Designing an antibody against a mussel egalitarian protein homolog

The target is egalitarian protein homolog isoform X5 from Mytilus californianus, and the sequence used here may be a single domain of it. Its site spans helix, strand and loop segments, with acidic side chains near hydrophobic ones.

Target sequence: MAAKYDGAGEQNKQTKNYILISSNEEAKELFKRIDTNKHNIATLGLDVEAVELGSSWKGVVSIVQIKIQDKPPYLIDIYGSKIDLKATLFNDIMKSEEIEKVIHDPRNDSSMLYETYKTEMRNVFDTQVDRNF

Starting antibody Fv: VH: EVKLQESGPGLVAPSQSLSITCTVSGFSLTDYKVNWVRQPPGKGLEWLGMILYSGSTYYNSALKSRLSISKDNSKSQVFLKMNSLQTDDTARYYCARGRRHTYRTGLAYWGQGTSVTVSS VL: DIELTQSPASLAVSLGQRATISCRASKSLNVFGYDTLFWYQQKPGQPPKLLIYLASKLESGVPDRFWGSGSGTDFTLNIHPVEEEDAATYYCQHSFPRTATFGAGTKLEIK

Modelled complex:
């Protein structure tokens, strides 16, 4: 179970609930739980944060946020905690037709995830790309 | 262009099974889910279920015990089977598809429907 | 299970006037920021025709005298000005990723 922190190492100072994922083991357990419960989890919210490092103008994925209905969001600290999403079931879940992914990134999170992880996503509702049907 | 066309038996006796085929063209069943909807004469629309690209199926809970949806991707056909027919299963049966892969765009493409009468 | 209650069951409207059809859901239809509520038109002998998706977005090829509004549990379809060809039955429908439900329908007649 991931612990909640306020960034200074103290617990229980949060004004908003979220669950920080800060190790590969925690990330593996999160996606294993989602996969195990895929009959009951029909939709995930997905948001990707990136930072630019050094002189490159290409972003590096720093945080992946996963939202499950009626639960606090999970914040996965990719860059700071050196989490390897390829070693989890992340790509399997992204490819799963059974689980819808709702994406709210104005910078096209699908393309960034593909470029970084070669993630092929199925069953995606991208609110920035899929408008105006 | 996207087309869906239903074909069925027309007249079926009570207690027997119904089999309806939805033949699709203009798209691949490996890319789109297909929904089944029925409409009794003079009444409203009732969603029956759907089959996903993967072959997974979901059903109207009230009818689940009597329904089976399957498909043959290579023949571009989706099949609806309903067991233990009763006279109130008399309806026009439709297959339908969304405009996009996402369900959030509704059902934009419909077949003409096939009429099924359950009577002795 | 979610139930959709349409009202009225039928209405008669003069050419050029406004028709307003209501759909009430037993639970919120919002799924991650979007109301998954759709409107269909069905004329006798024809399959349903999609008019509105996501509560308020107009399907391609549908005249803009149709529009949807509302959120959460209360939704409306509006038609203004009403034309003769709008005589039909109108259905609301909701979908979640793995289920769908239609309302009972509203019959629109032209006076």
């Amino acid at each position: 179970m991931a612990a909640k922190y306020d960034g200074a190492g103290e617990q229980n100072k949060q004004t908003k609930n979220y669950i920080l994922i800060s190790s590969n083991e925690e990330a593996k357990e999160l996606f294993k739980r989602i996969d195990t419960n895929k009959h009951n989890i029909a939709t995930l919210g997905l948001d990707v944060e990136a930072v630019e490092l050094g002189s490159s103008w290409k972003g590096v994925v720093s945080i992946v946020q996963i939202k499950i209905q009626d639960k606090p969001p999970y914040l996965i600290d990719i860059y700071g905690s050196k989490i390897d999403l390829k070693a989890t079931l992340f790509n399997d879940i992204m490819k799963s037709e059974e689980i819808e992914k709702v994406i709210h990134d104005p910078r096209n999170d699908s393309s960034m995830l593909y470029e970084t992880y070669k993630t092929e996503m199925r069953n995606v509702f991208d609110t920035q790309v899929d408008r105006n049907f | 262009e996207v087309k869906l066309q239903e074909s069925g038996p027309g007249l079926v006796a009570p207690s027997q099974s119904l089999s309806i085929t939805c033949t699709v063209s203009g798209f691949s069943l490996t890319d789109y889910k297909v929904n089944w909807v029925r409409q009794p004469p003079g009444k409203g629309l009732e969603w029956l279920g759907m089959i996903l690209y993967s072959g997974s199926t979901y059903y109207n809970s009230a009818l689940k015990s009597r329904l089976s949806i399957s498909k043959d991707n290579s023949k571009s056909q989706v099949f609806l089977k309903m067991n233990s027919l009763q006279t109130d299963d008399t309806a026009r049966y439709y297959c339908a598809r969304g405009r996009r892969h996402t369900y959030r765009t509704g059902l934009a493409y419909w077949g003409q429907g096939t009429s099924v009468t359950v009577s002795s | 299970d979610i139930e959709l209650t349409q009202s009225p069951a039928s209405l008669a409207v003069s050419l050029g006037q406004r028709a307003t059809i209501s759909c009430r859901a037993s639970k919120s239809l919002n799924v991650f920021g979007y109301d998954t509520l759709f409107w269909y038109q069905q004329k006798p002998g024809q399959p349903p025709k999609l008019l509105i998706y996501l509560a308020s977005k107009l399907e391609s090829g549908v005249p803009d005298r149709f529009w949807g509004s509302g959120s959460g549990t209360d939704f409306t379809l509006n038609i203004h000005p009403v034309e003769e060809e709008d005589a039909a039955t109108y259905y609301c429908q909701h979908s979640f990723p793995r289920t769908a439900t239609f309302g009972a329908g509203t019959k629109l007649e032209i006076k």

The structures are computed, and every verdict on binding is a prediction from the modelled interface, not a measurement. Antibody residues carry H: for the heavy chain or L: for the light chain, and target residues have no prefix. Numbering is sequential along each chain.

At the start, CDR-H2 lies against the target's E97 and E98, while CDR-H3 reaches E100, F125 and F133. CDR-L1 covers a surface including T43, Q69, V102 and F125, and CDR-L3 sits by K38, H39 and A42. Each design is made from the best one so far, called the reference, and compared with it.

The first design, H:G55D, leaves predicted binding about the same. Neither glycine nor aspartate keeps a lasting contact with the target from this CDR-H2 position, so the added carboxylate seems to have nothing to act on. The starting Fv remains the reference.

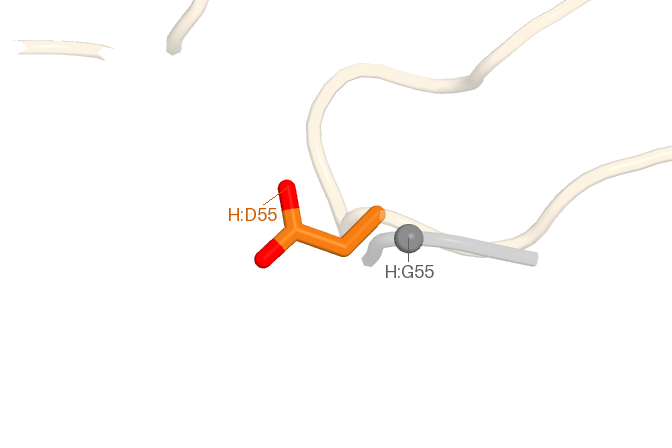
H:G55D is shown with the old residue in gray and the new in orange; target residues, blue in the close-ups, are too distant to appear here. Here and below, any dashes link polar atoms that lie close in one sampled model; only those that persist from model to model count as bonds in the text.

L:F32I is predicted to stabilize the complex. In CDR-L1, phenylalanine rests on T43, L44, G45, K67, Q69 and V102. Isoleucine keeps T43, Q69 and V102 and adds a backbone hydrogen bond to Q69. Nearby, L:N30 gains a backbone hydrogen bond to Q69 and L:V31 meets T43, while H:Y103 gains a hydrogen bond to E100. The smaller hydrophobic side chain probably lets the loop sit closer to the target. This design becomes the reference.

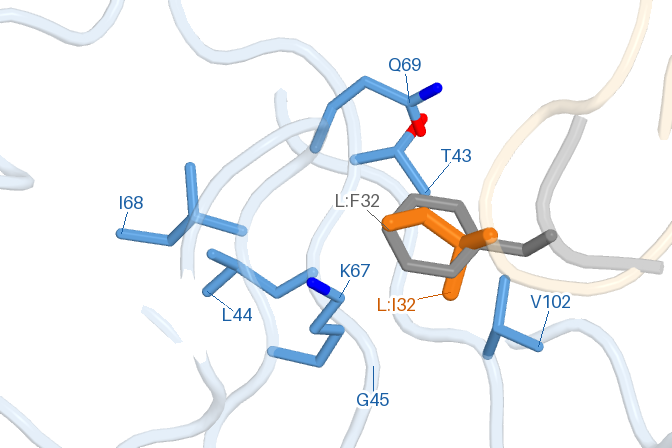
L:F32I is shown among target residues including T43, K67, Q69 and V102.

L:R98A gives a poorer predicted binder and is dropped. This CDR-L3 arginine hydrogen bonds to the target backbone at K38, H39 and E98 and lies against A42. Alanine holds none of these contacts, and the bond from H:Y58 to E98 also disappears. Backbone carbonyls suit a long hydrogen bond donor, which a methyl group cannot imitate.

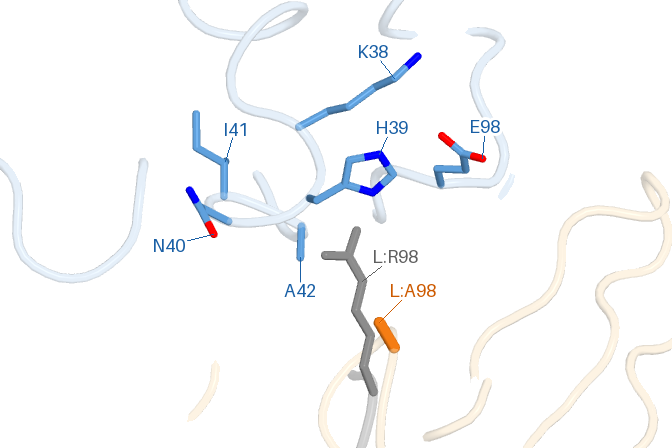
L:R98A appears with target residues K38 through A42 and E98.

With H:T102M, the modelled interface deteriorates. Threonine in CDR-H3 touches F125, and methionine touches both F125 and V124. The wider contact does not explain the result, though a long, flexible side chain may be costly to fit here. Threonine stays.

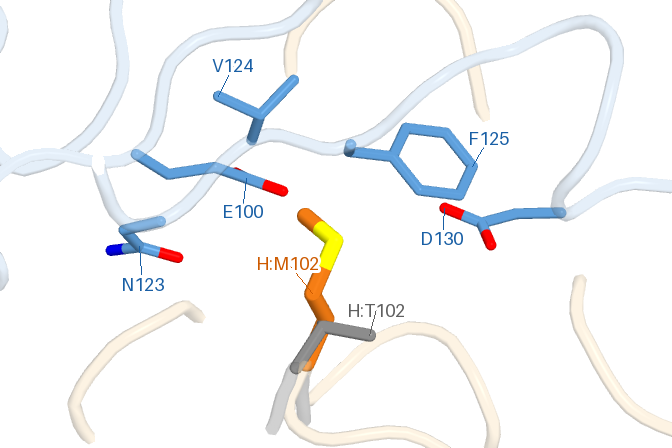
H:T102M is shown with target residues E100, N123, V124, F125 and D130.

H:R104L is predicted to destabilize the complex greatly. The CDR-H3 arginine forms a salt bridge with E100 and packs against E100 and F125. The leucine variant cannot be placed reliably, so its contacts are unknown. Loss of the charge pair is a plausible cause, and the reference keeps arginine.

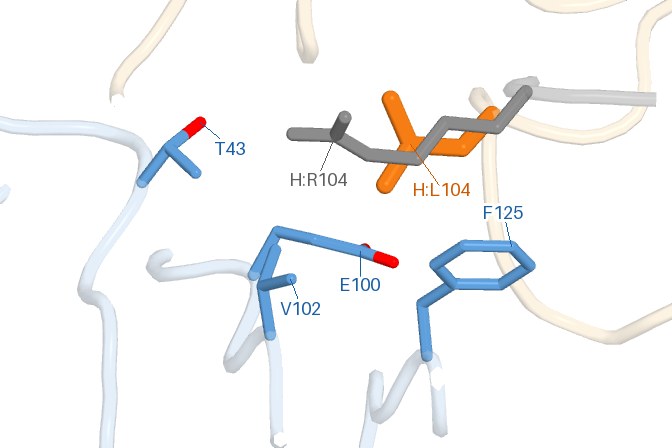
H:R104L appears with target residues T43, E100, V102 and F125.

H:S54K yields a better predicted binder. Serine in CDR-H2 hydrogen bonds to E97 through both backbone and side chain. Lysine keeps the backbone bond and lies along E97. Meanwhile H:K33 gains a hydrogen bond to N123, H:Y53 settles against N123, and H:S56 gains a backbone hydrogen bond to E97. Positive charge should suit this acidic patch, but no salt bridge appears, so the benefit may come from how the surrounding loops sit. The reference now carries L:F32I + H:S54K.

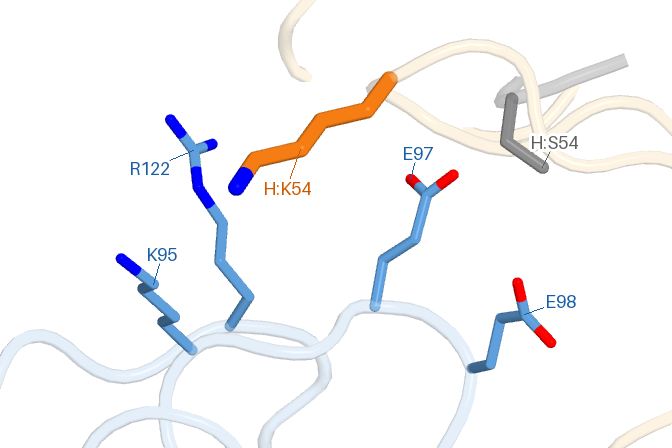
H:S54K is shown with target residues K95, E97, E98 and R122.

The framework mutation L:Y53N is predicted to destabilize the complex. Tyrosine rests on D130 in the reference, whereas asparagine meets F133. H:R100 gains hydrogen bonds to the backbone of V129 and N132, and H:T105 reaches F133. However, H:K33 and H:Y53 lose N123, and H:S56 no longer packs against E97. The gains near the target's C-terminus apparently fail to repay the losses, and the mutation is discarded.

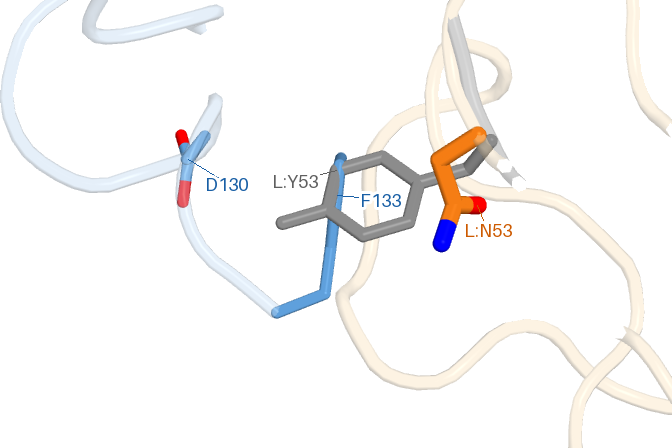
L:Y53N appears with target residues D130 and F133.

The design with H:Y103F is a poorer predicted binder. Both rings lie against E100 from CDR-H3, but only tyrosine has a hydroxyl to hydrogen bond with it. The contacts of H:K33 and H:Y53 with N123 vanish again, as does the packing of H:S56 against E97. The cost may therefore be partly local and partly a wider shift. Tyrosine is retained.

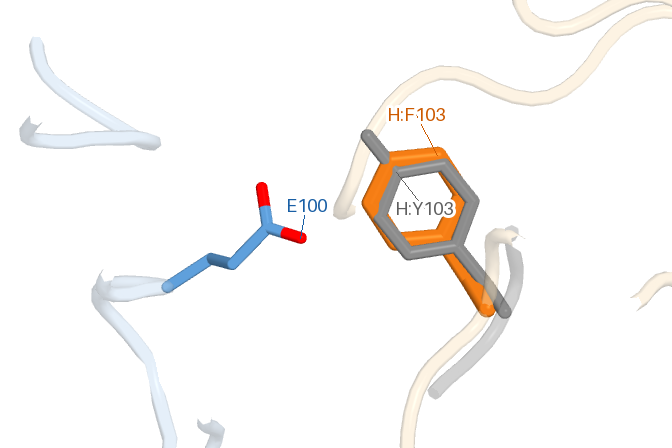
H:Y103F is shown beside target residue E100.

The modelled interface deteriorates with H:K33S. Lysine reaches from CDR-H1 to hydrogen bond with N123, while serine makes no persistent contact. H:Y53 loses N123 and trades its backbone bond to E97 for a side-chain one, H:L52 leaves E97, and L:I32 picks up K67. Lysine's reach seems to help hold the neighbouring CDR-H2 in place, and the reference is unchanged.

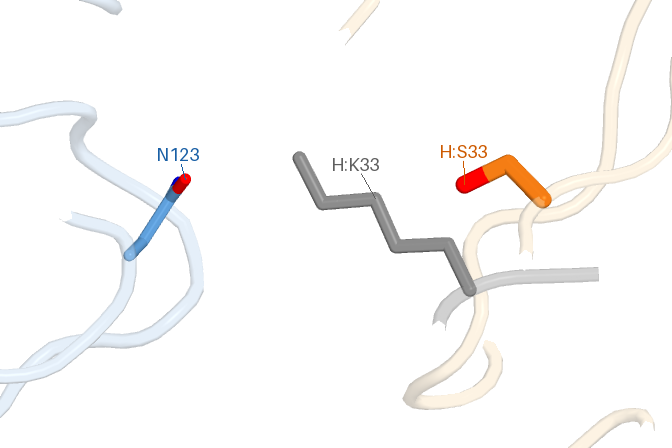
H:K33S appears beside target residue N123.

H:G55D, now made on the L:F32I + H:S54K reference, improves the modelled interface. Glycine here already has a backbone hydrogen bond to E97. Aspartate keeps it but brings a negative charge close to that glutamate, and H:K54 stops packing against E97. These contacts do not explain the gain. Aspartate might steady the loop, with the adjacent lysine offsetting its charge. The same mutation is neutral in the starting Fv, so its effect depends on the background. It joins the reference.

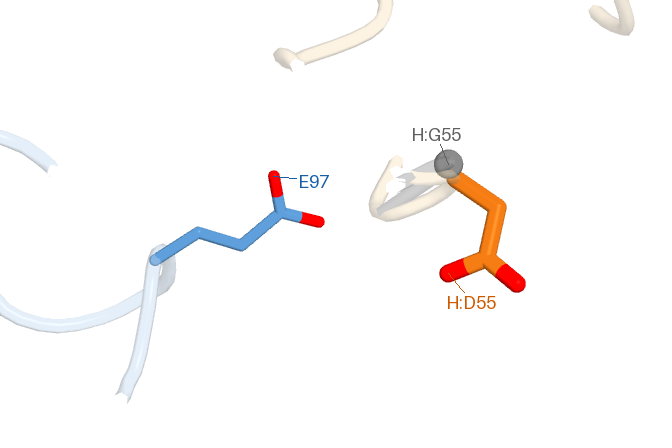
H:G55D is shown beside target residue E97.

H:S56P makes a far poorer predicted binder and is rejected. This CDR-H2 serine hydrogen bonds to E97 through backbone and side chain, and it touches E97 and E98. Proline keeps the packing but has neither an amide hydrogen nor a hydroxyl to donate. H:D55 also loses its backbone bond to E97, although its charge no longer sits close to that residue. New packing of H:Y53 and H:K54 against E97 and a bond from H:R100 to the V129 backbone do not compensate. This suggests that the hydrogen bonds around E97 matter more than simple contact.

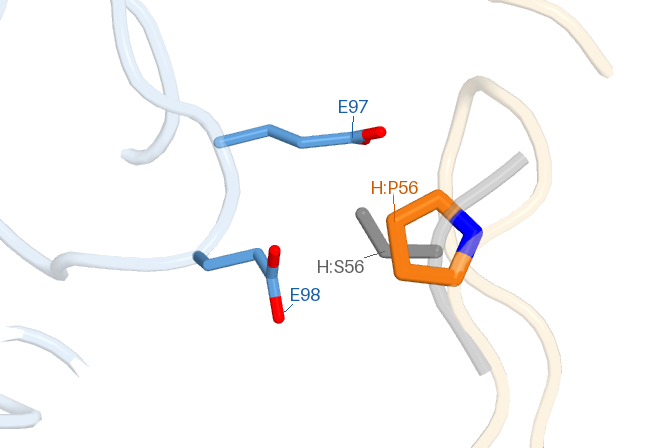
H:S56P appears with target residues E97 and E98.

L:Y34D is predicted to destabilize the complex severely. The CDR-L1 tyrosine lies against F125 and T127, and the aspartate variant has no dependable modelled position. A short, charged side chain is probably a poor substitute for a ring beside the hydrophobic F125. The mutation is not kept.

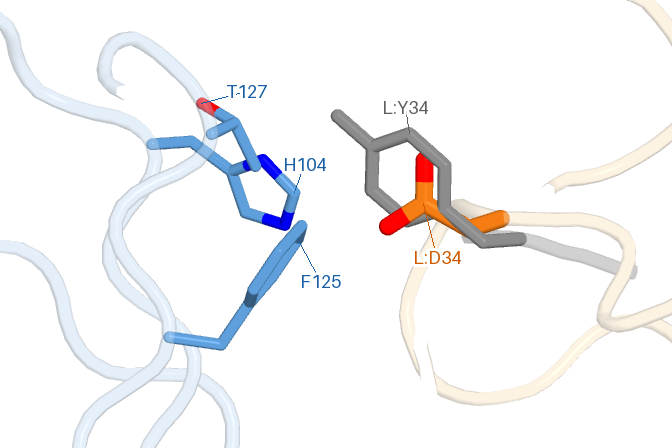
L:Y34D is shown with target residues H104, F125 and T127.

With H:R104N, the modelled interface deteriorates sharply. Asparagine still touches F125, and L:R98 gains a contact with H39, but the salt bridge to E100 is gone. Hydrophobic leucine and polar asparagine both fare badly here, which points to arginine's charge and reach as the useful features. Arginine stays.

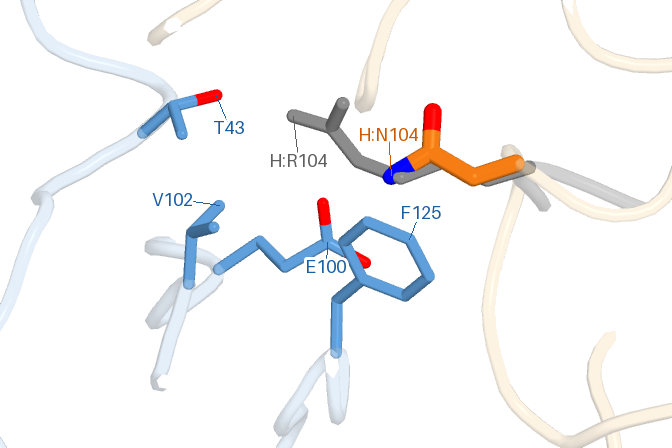
H:R104N appears with target residues T43, E100, V102 and F125.

L:L54V produces a poorer predicted binder and is set aside. Leucine in CDR-L2 only grazes F125, and the shorter valine has no regular contact. H:Y53 gains packing against R122, and H:H101 gains a hydrogen bond to the V124 backbone. The contacts give no clear explanation, though even light cover of F125 may help.

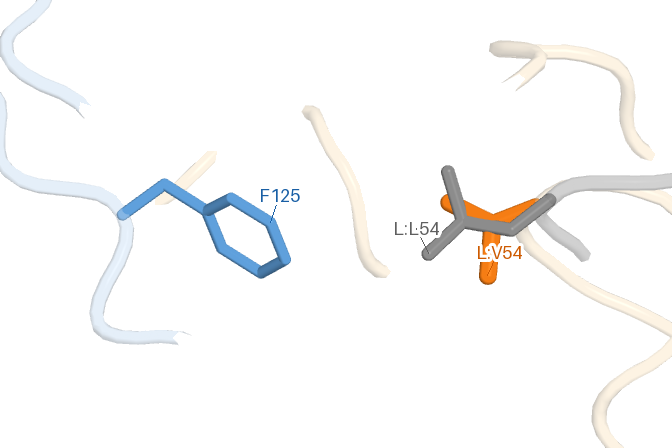
L:L54V is shown with target residue F125.

L:Y34I is predicted to destabilize the complex strongly, so tyrosine remains. Isoleucine preserves the contact with F125 but loses T127. Taken with the aspartate result, this suggests that hydrophobicity alone is insufficient and that the position needs tyrosine's length and flat ring.

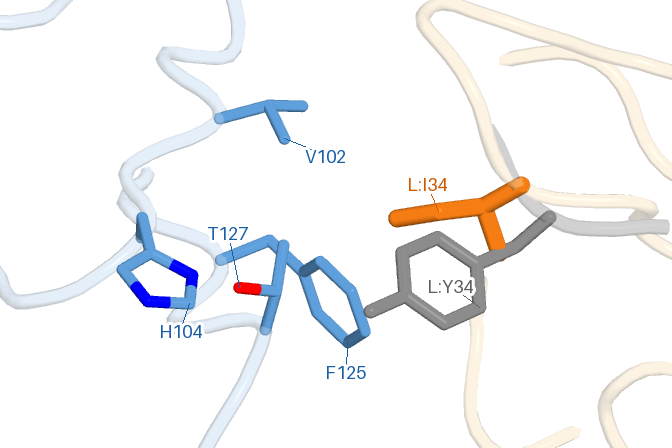
L:Y34I appears with target residues V102, H104, F125 and T127.

The best design overall is L:F32I + H:S54K + H:G55D. It is a far better predicted binder than the starting Fv, and its interface is modelled with confidence.

Final sequence: VH: EVKLQESGPGLVAPSQSLSITCTVSGFSLTDYKVNWVRQPPGKGLEWLGMILYKDSTYYNSALKSRLSISKDNSKSQVFLKMNSLQTDDTARYYCARGRRHTYRTGLAYWGQGTSVTVSS VL: DIELTQSPASLAVSLGQRATISCRASKSLNVIGYDTLFWYQQKPGQPPKLLIYLASKLESGVPDRFWGSGSGTDFTLNIHPVEEEDAATYYCQHSFPRTATFGAGTKLEIK

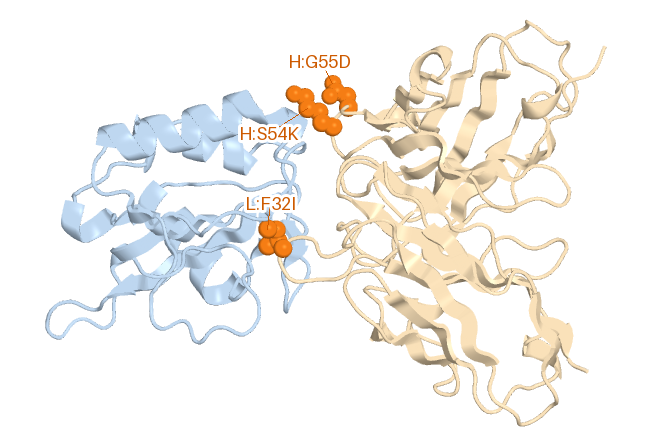
The whole final complex has the target in pale blue and the antibody in pale orange, with the side chains from L:F32I + H:S54K + H:G55D as orange spheres.

Against this target, the predictions favor a binder that supplies partners for the acidic residues. CDR-H2 should hold E97 through backbone hydrogen bonds from H:Y53 to H:S56, helped by the hydroxyl of H:S56, while H:Y58 bonds to E98. H:K54 suits this loop, as does H:D55 once the other two mutations are present. E100 calls for the long, positive H:R104. Tyrosine is preferred to phenylalanine at H:103, although the final model shows only its packing. Long donors at H:K33 and L:R98 reach N123 and the target backbone, respectively.

On the less polar surface, the predictions favor the compact L:I32 against T43, Q69 and V102, and the aromatic L:Y34 across F125 and T127, with H:T102, L:Y53 and L:L54 left as they are. They argue against shortening the long donors, and most strongly against proline at H:56, an uncharged residue at H:104, or a smaller, nonaromatic side chain at L:34.